The target is a phosphoribosyltransferase domain-containing protein from Erysipelotrichales: MYSYHQRPQQNECLICHTPLLQQISLAHLLYTLPLCQKCLSQFHIIDIQTTFHHHPLRILYEYDDFFKSLLYQYKGLYDYALKDAFLCSYQSCFHIQYQDYIIAVAPSSFQENEKRGFAPMESIAYSFSSHVFTGLYKKEMYKQSDLSFAERKRVKDKIGIQNETVLKGKKVLIFDDVITSSSTLTTCLSLIEKCHPQKIELLVLSTKSFMTL

The starting design is a 66-residue minibinder: PPTKMEQAAEEHARPFLEALLEMGLSEAEKAAVMDRLERELRELPIPDFNRPVYQFIRRGLFNEKR

The two are predicted to dock like this:
Amino acid sequence: MYSYHQRPQQNECLICHTPLLQQISLAHLLYTLPLCQKCLSQFHIIDIQTTFHHHPLRILYEYDDFFKSLLYQYKGLYDYALKDAFLCSYQSCFHIQYQDYIIAVAPSSFQENEKRGFAPMESIAYSFSSHVFTGLYKKEMYKQSDLSFAERKRVKDKIGIQNETVLKGKKVLIFDDVITSSSTLTTCLSLIEKCHPQKIELLVLSTKSFMTL
Amino acid sequence: PPTKMEQAAEEHARPFLEALLEMGLSEAEKAAVMDRLERELRELPIPDFNRPVYQFIRRGLFNEKR
Repeated sequence: MYSYHQRPQQNECLICHTPLLQQISLAHLLYTLPLCQKCLSQFHIIDIQTTFHHHPLRILYEYDDFFKSLLYQYKGLYDYALKDAFLCSYQSCFHIQYQDYIIAVAPSSFQENEKRGFAPMESIAYSFSSHVFTGLYKKEMYKQSDLSFAERKRVKDKIGIQNETVLKGKKVLIFDDVITSSSTLTTCLSLIEKCHPQKIELLVLSTKSFMTL
Repeated sequence: PPTKMEQAAEEHARPFLEALLEMGLSEAEKAAVMDRLERELRELPIPDFNRPVYQFIRRGLFNEKR
């Protein structure tokens, strides 16, 4: 496996911290994995390949208690090291599969990223690509004291795009962690379509609802 | 010609294959290594990369042509 970003050698599993050299295996020598086999196996791969508004959509993992807890540890407890844990099963193939793509990460909150100290989806995307587009953003209305609760909820969900001219004529992969509803992903897709890319595909780590839409 | 995925698998696995070849394994030892590797890869969910990696190592270890 050729990693786009050469990883330092990892002595302990990123999730459970058990020493990685404690159990010698040919597969771990071959791949130099940052997770022990037990933790790696807890990613229940479903690898659903379907469509979303006529574009390919790939969904990797079941949204089970392990995945929910890991995502919370990463995003909610600010565990930056876990950026390298979510795609261990796919990193090398994604590096090749998407080498001609710009990875358009789902919008993130500037305020949340400042508190956390990193941008979660951007950080995961760098595990398989150096061509990451971060121009999708959540619109913030700075006159929030003038808004009703319903209006604030709608503004909170608004998504904008900037620097989008770099996407014209390019292959674009929209990358997000979890589909919770279709509205955010539909909005991101619509904004990127207006940029006239050559091709659009979508990749999500998991979904709370496999059967929506 | 090999696909981009196959080329990447070969680049990735080449140092591992070269180390195995330097060990001077008997034919029985080569078979045992490949059987063990297959079982271990089945337990590691790397679904798109394991097959081309395994095939490259097998061909190189047994001096087979594609």

The site centers on the target's helical residues Leu26, Leu30 and Tyr31, a largely hydrophobic patch met by three binder helices. A neighboring target surface, including Arg58, Ser89, Tyr90, Cys93 and Ile96, receives a binder loop and parts of the first and third helices. All structures and effects on binding described here are computed, not measured.

## Design 1: Around the loop

The binder's Glu40 hydrogen-bonds to the target backbone at Leu26 and Ala27, its Glu43 bonds to target Gln37, and its Leu41 and Phe49 touch target Tyr31. What follows from mutating glutamate 40 to threonine, leucine 41 to tryptophan, glutamate 43 to glutamine and phenylalanine 49 to serine?

Predicted affinity falls sharply, and no reliable complex emerges. Lost backbone bonds and aromatic packing may both contribute. The starting design stays.

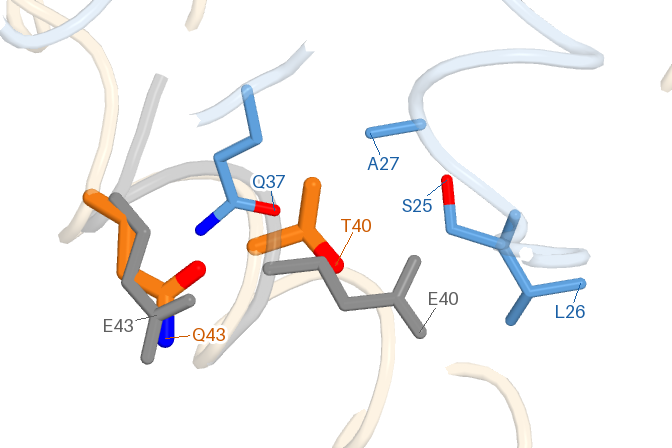
Glutamate 40 to threonine and glutamate 43 to glutamine, overlaid on the earlier pose, with old side chains gray, new ones orange and target Ser25, Leu26, Ala27 and Gln37 blue. Throughout, dashed lines are the polar contacts of just the one model drawn; a bond that most other predictions lack is treated as absent in the text.

## Design 2: Position 12

In the binder's first helix, His12 rests against target Tyr31 and hydrogen-bonds to the backbone of target Leu30. How does histidine 12 to valine fare?

This is a better predicted binder and becomes the best design so far. Valine loses the hydrogen bond but still touches Tyr31, suggesting that a compact nonpolar group suits this spot.

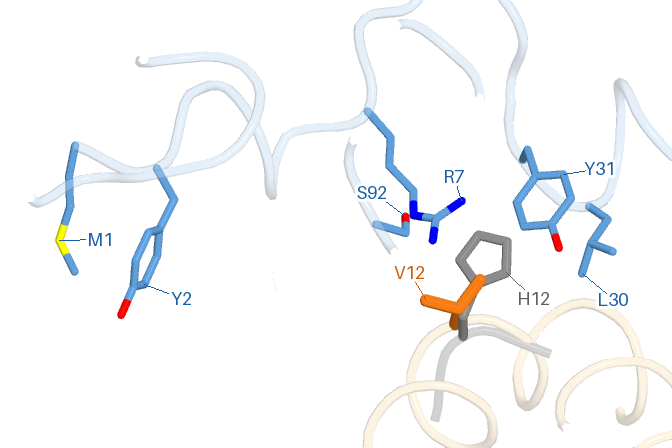
Histidine 12 to valine, beside target Leu30 and Tyr31.

## Design 3: First helix and loop

Binder Met5, Val12 and Ile46 touch target Cys93, Tyr31 and Ser89, respectively, while Glu43 grazes target Gln37. What about methionine 5 to alanine, valine 12 to phenylalanine, glutamate 43 to glutamine and isoleucine 46 to aspartate?

By the model, this design is far less likely to bind, and it is dropped. Its placement is uncertain, though phenylalanine might crowd Tyr31.

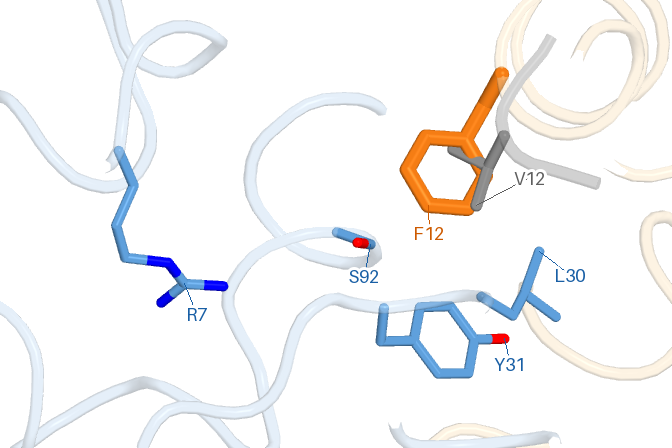
Valine 12 to phenylalanine, near target Leu30, Tyr31 and Ser92.

## Design 4: Mainly the second helix

Binder Lys4 forms a salt bridge with target Asp100, Leu37 and Glu40 meet target Leu26, and Leu41 meets target Tyr31. What comes of lysine 4 to arginine, leucine 37 to lysine, glutamate 40 to aspartate and leucine 41 to isoleucine?

A much weaker binder is expected, with no dependable pose, so the mutations are discarded. Aspartate may be too short to reach the target backbone, and lysine may put charge against Leu26.

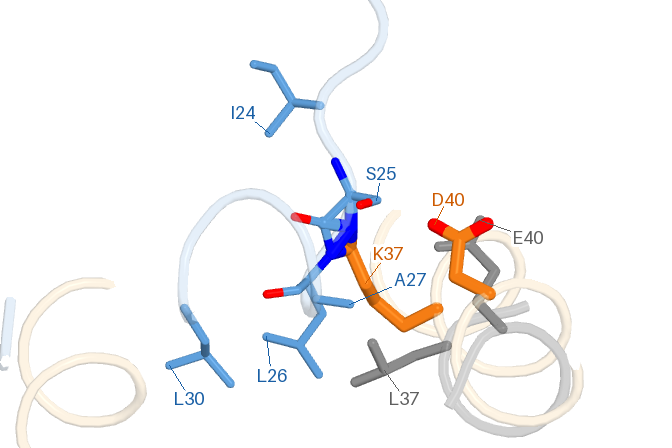
Glutamate 40 to aspartate and leucine 37 to lysine, near target Ser25, Leu26 and Ala27.

## Design 5: Across three helices

Binder Phe16 touches target Leu26, Leu29 and Leu30, and Val53 also touches Leu30. Binder Arg36 and Asn50 hydrogen-bond to the target's Ile24 backbone and Tyr31, respectively. How do phenylalanine 16 to leucine, arginine 36 to glutamate, asparagine 50 to serine and valine 53 to isoleucine fare?

Together they are predicted to be strongly deleterious and are not kept. The model cannot place the binder reliably. Losing the two hydrogen bonds is one possible cause.

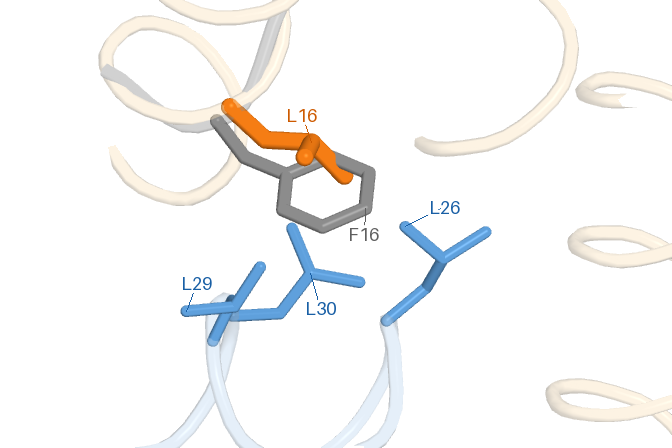
Phenylalanine 16 to leucine, beside target Leu26, Leu29 and Leu30.

## Design 6: Position 16

Binder Phe16 still lies against those three target leucines. What does phenylalanine 16 to tyrosine do?

It gives a poorer predicted binder, so phenylalanine stays. Tyrosine touches Leu26 and Leu30 but not Leu29, and binder Ile57 loses its contact with Leu30. The hydroxyl probably fits badly in these greasy surroundings.

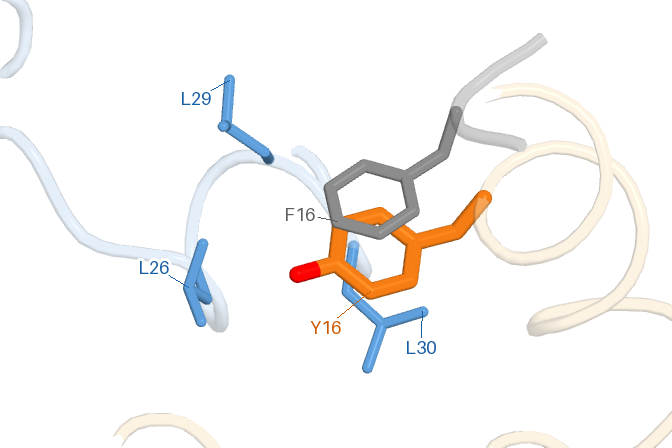
Phenylalanine 16 to tyrosine, beside target Leu26, Leu29 and Leu30.

## Design 7: In and beyond the interface

Binder Phe16 meets the target leucines and Ile46 meets target Ser89, while Glu11 and Pro52 make no lasting target contact. What happens with glutamate 11 to arginine, phenylalanine 16 to leucine, isoleucine 46 to glutamate and proline 52 to alanine?

Predicted affinity rises, and all four mutations carry forward. Glu46 forms a salt bridge with target Arg58 and touches Tyr90 and Cys93, although it sits near the target's like-charged Asp47. Leu16 contacts target Leu26 and Leu30, while binder Leu41 and Ile57 lose their contacts. The salt bridge may help, but no single mutation can take the credit.

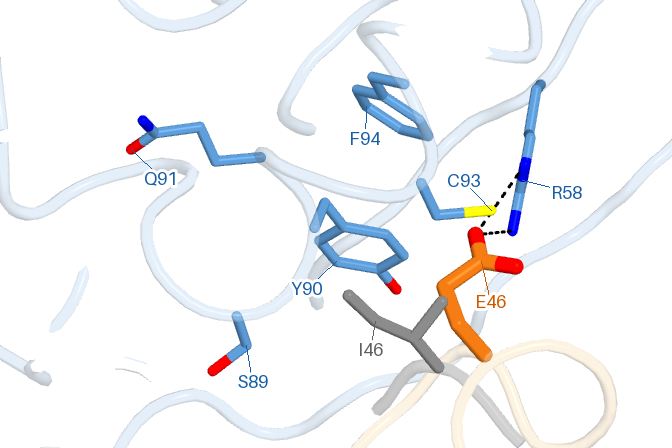
Isoleucine 46 to glutamate, near target Arg58, Tyr90 and Cys93.

## Design 8: Position 16 again

Binder Leu16 now rests on target Leu26 and Leu30. What is the effect of leucine 16 to tyrosine?

The design is expected to be a far weaker binder and is set aside. Tyrosine touches target Leu29 and Leu30, and binder Leu41 regains target Tyr31. Again, the leucine patch seems to disfavor a hydroxyl-bearing ring.

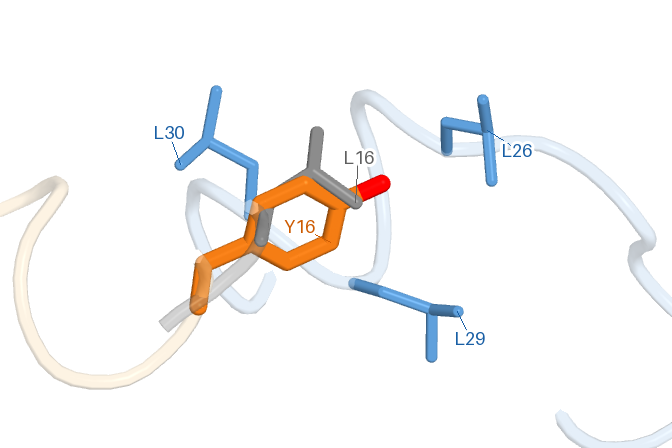
Leucine 16 to tyrosine, beside target Leu26, Leu29 and Leu30.

## Design 9: Position 49

In the binder's third helix, Phe49 lies against target Tyr31, Ser92 and Cys93. How does phenylalanine 49 to asparagine compare?

Predicted affinity falls steeply, so Phe49 stays. No trustworthy pose remains, presumably because a small polar amide cannot replace a ring spanning both parts of the site.

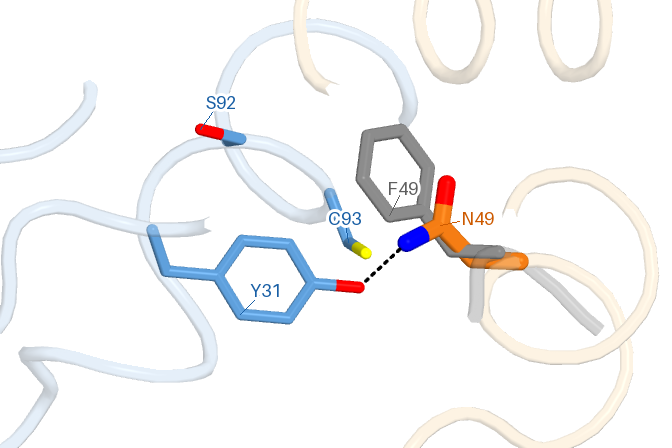
Phenylalanine 49 to asparagine, near target Tyr31, Ser92 and Cys93.

## Design 10: Position 13

Ala13, in the binder's first helix, only brushes target Leu30. What does alanine 13 to methionine bring?

The mutation is predicted to be highly deleterious and is dropped. With the pose unresolved, contacts offer no explanation, but there may be no room for a long side chain.

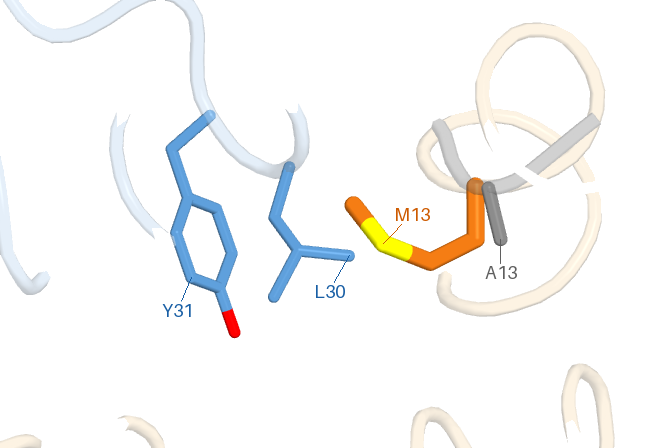
Alanine 13 to methionine, near target Leu30 and Tyr31.

## Design 11: Both parts of the site

Binder Met5 grazes target Ile96, Val12 touches target Tyr31, Glu40 bonds to the target backbone and Glu46 pairs with target Arg58. What about methionine 5 to tryptophan, valine 12 to leucine, glutamate 40 to threonine and glutamate 46 to leucine?

This much poorer predicted binder has no clear placement and is discarded. Shortening Glu40 is again a suspect, as is added bulk on the first helix.

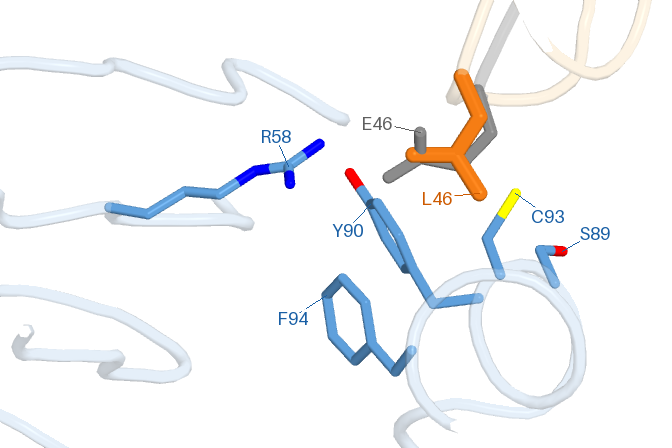
Glutamate 46 to leucine, near target Arg58, Tyr90 and Cys93.

## Design 12: Mainly the loop

Binder Ala8, Leu44 and Glu46 meet target Ile96, Tyr31 and Arg58, respectively, while Glu43 has no steady partner. What follows from alanine 8 to leucine, glutamate 43 to glutamine, leucine 44 to lysine and glutamate 46 to glycine?

The model finds binding far less likely and gives no firm pose, so the best design so far stands. Lysine may bury a charge near Tyr31, and glycine may loosen the loop.

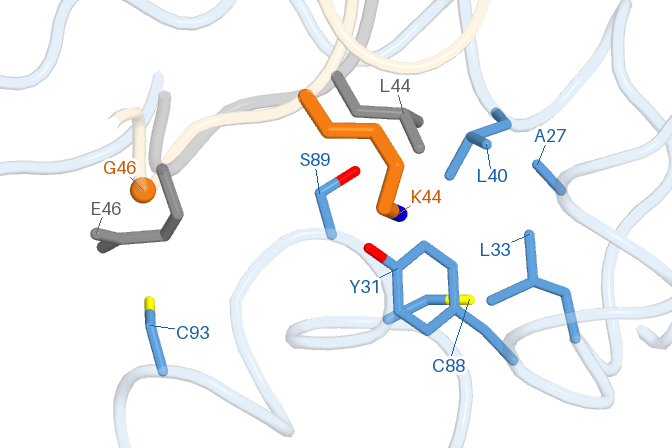
Leucine 44 to lysine and glutamate 46 to glycine, near target Tyr31, Ser89 and Cys93.

## Design 13: Position 53

Val53, in the binder's third helix, touches target Leu30. What does valine 53 to threonine do?

Predicted affinity rises greatly, making this the best design so far. Threonine keeps the Leu30 contact and both touches and hydrogen-bonds to target Tyr31, which binder Leu41 also meets again. It probably works by preserving valine's branched shape while adding a hydroxyl that has a partner.

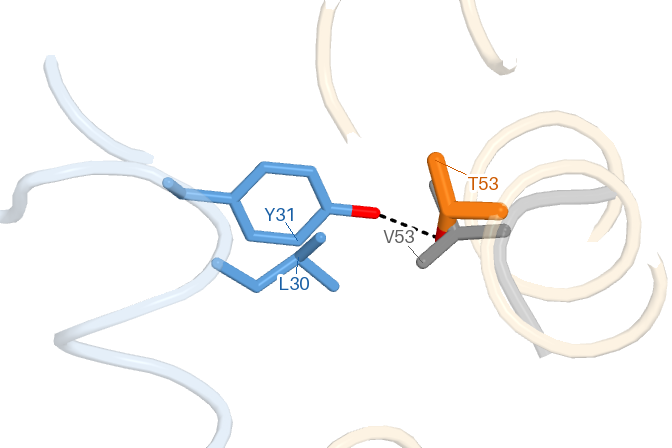
Valine 53 to threonine, beside target Leu30 and Tyr31.

## Design 14: Position 46

Glu46, in the binder's loop, pairs with target Arg58 and touches Tyr90 and Cys93. How does glutamate 46 to tryptophan fare?

It is expected to make a much weaker binder, so glutamate stays. Tryptophan contacts target Arg58, Cys93 and Gln97 without a salt bridge, and its bulk may be hard to accommodate.

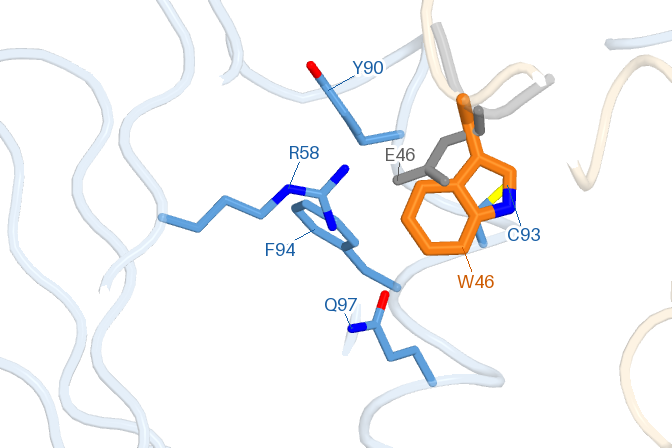
Glutamate 46 to tryptophan, near target Arg58, Cys93 and Gln97.

## Design 15: Position 46 again

With binder Glu46 still meeting target Arg58, Tyr90 and Cys93, what about glutamate 46 to serine?

The mutation is predicted to be roughly neutral and is not adopted. Serine touches only Cys93. The salt bridge thus appears dispensable, which points to size as tryptophan's problem.

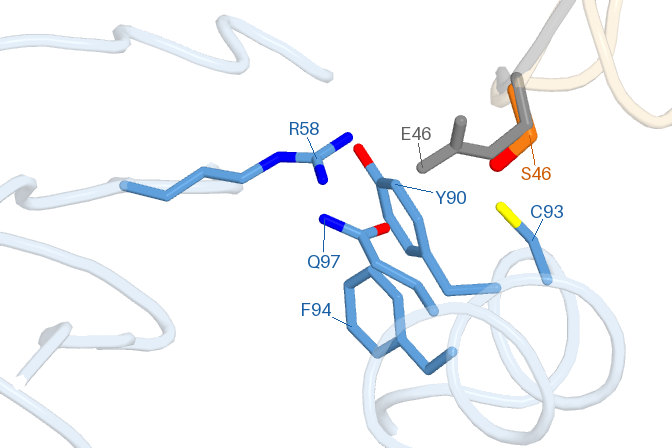
Glutamate 46 to serine, near target Arg58, Tyr90 and Cys93.

## Design 16: Charge and position 53

Binder Arg36 touches target Leu26 and Thr53 bonds to target Tyr31, while Gln55 and Lys65 lack steady target contacts. What comes of arginine 36 to glutamate, threonine 53 to valine, glutamine 55 to glutamate and lysine 65 to glutamate?

The result is a far poorer predicted binder and is dropped. Glu36 still touches Leu26, and binder Val12 and Leu16 gain contacts with target Leu30 and Leu26, respectively. Val53, however, keeps only Leu30. Losing the Tyr31 bond is a likely cause, though added negative charge could contribute.

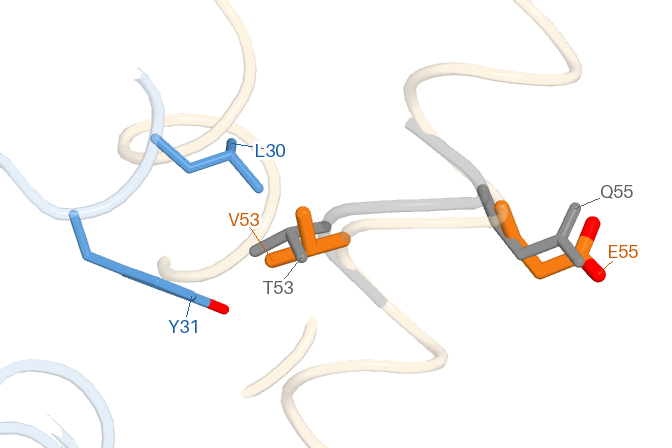
Threonine 53 to valine and glutamine 55 to glutamate, with target Leu30 and Tyr31.

## Design 17: Position 36

Arg36, in the binder's second helix, leans on target Leu26. What does arginine 36 to methionine change?

Predicted affinity is about the same, and arginine stays. Methionine also touches Leu26, suggesting that the positive charge matters little here.

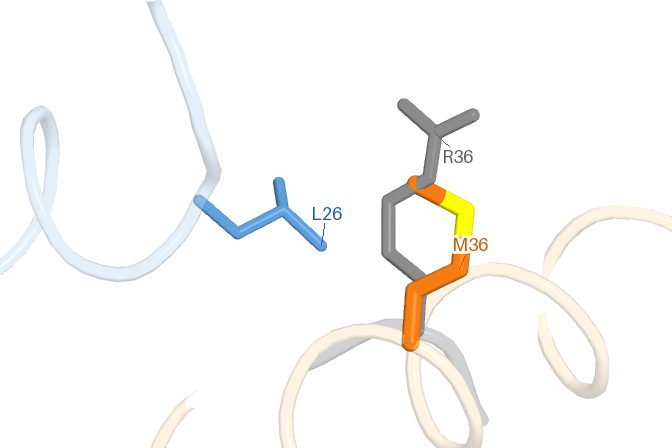
Arginine 36 to methionine, beside target Leu26.

## What the predictions favor

The best overall is design 13, a far better predicted binder than the start: PPTKMEQAAERVARPLLEALLEMGLSEAEKAAVMDRLERELRELPEPDFNRATYQFIRRGLFNEKR

It carries glutamate 11 to arginine, histidine 12 to valine, phenylalanine 16 to leucine, isoleucine 46 to glutamate, proline 52 to alanine and valine 53 to threonine, and its interface is modelled with confidence.

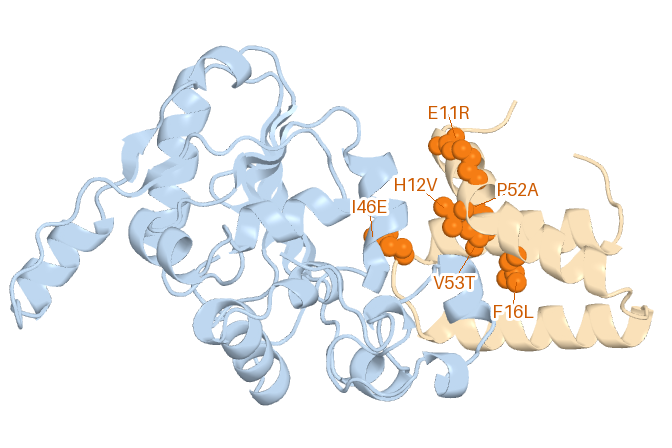
The final complex, with the target pale blue, the binder pale orange and side chains that differ from the start as orange spheres.

The predictions favor surrounding target Tyr31 with nonpolar packing from binder Val12, Leu41, Leu44 and Phe49, plus hydrogen bonds from Asn50 and Thr53. Single mutations support a compact side chain at 12, a ring at 49 and threonine's hydroxyl at 53. The target's leucine patch appears to suit hydrocarbon partners such as binder Leu16 and Leu37, with Glu40 reaching the adjacent target backbone, though neither Leu37 nor Glu40 is tested alone.

Binder position 36 accepts arginine or methionine, and position 46 accepts glutamate or serine. The predictions argue against tyrosine at 16, methionine's bulk at 13, tryptophan at 46 and a small polar replacement for Phe49.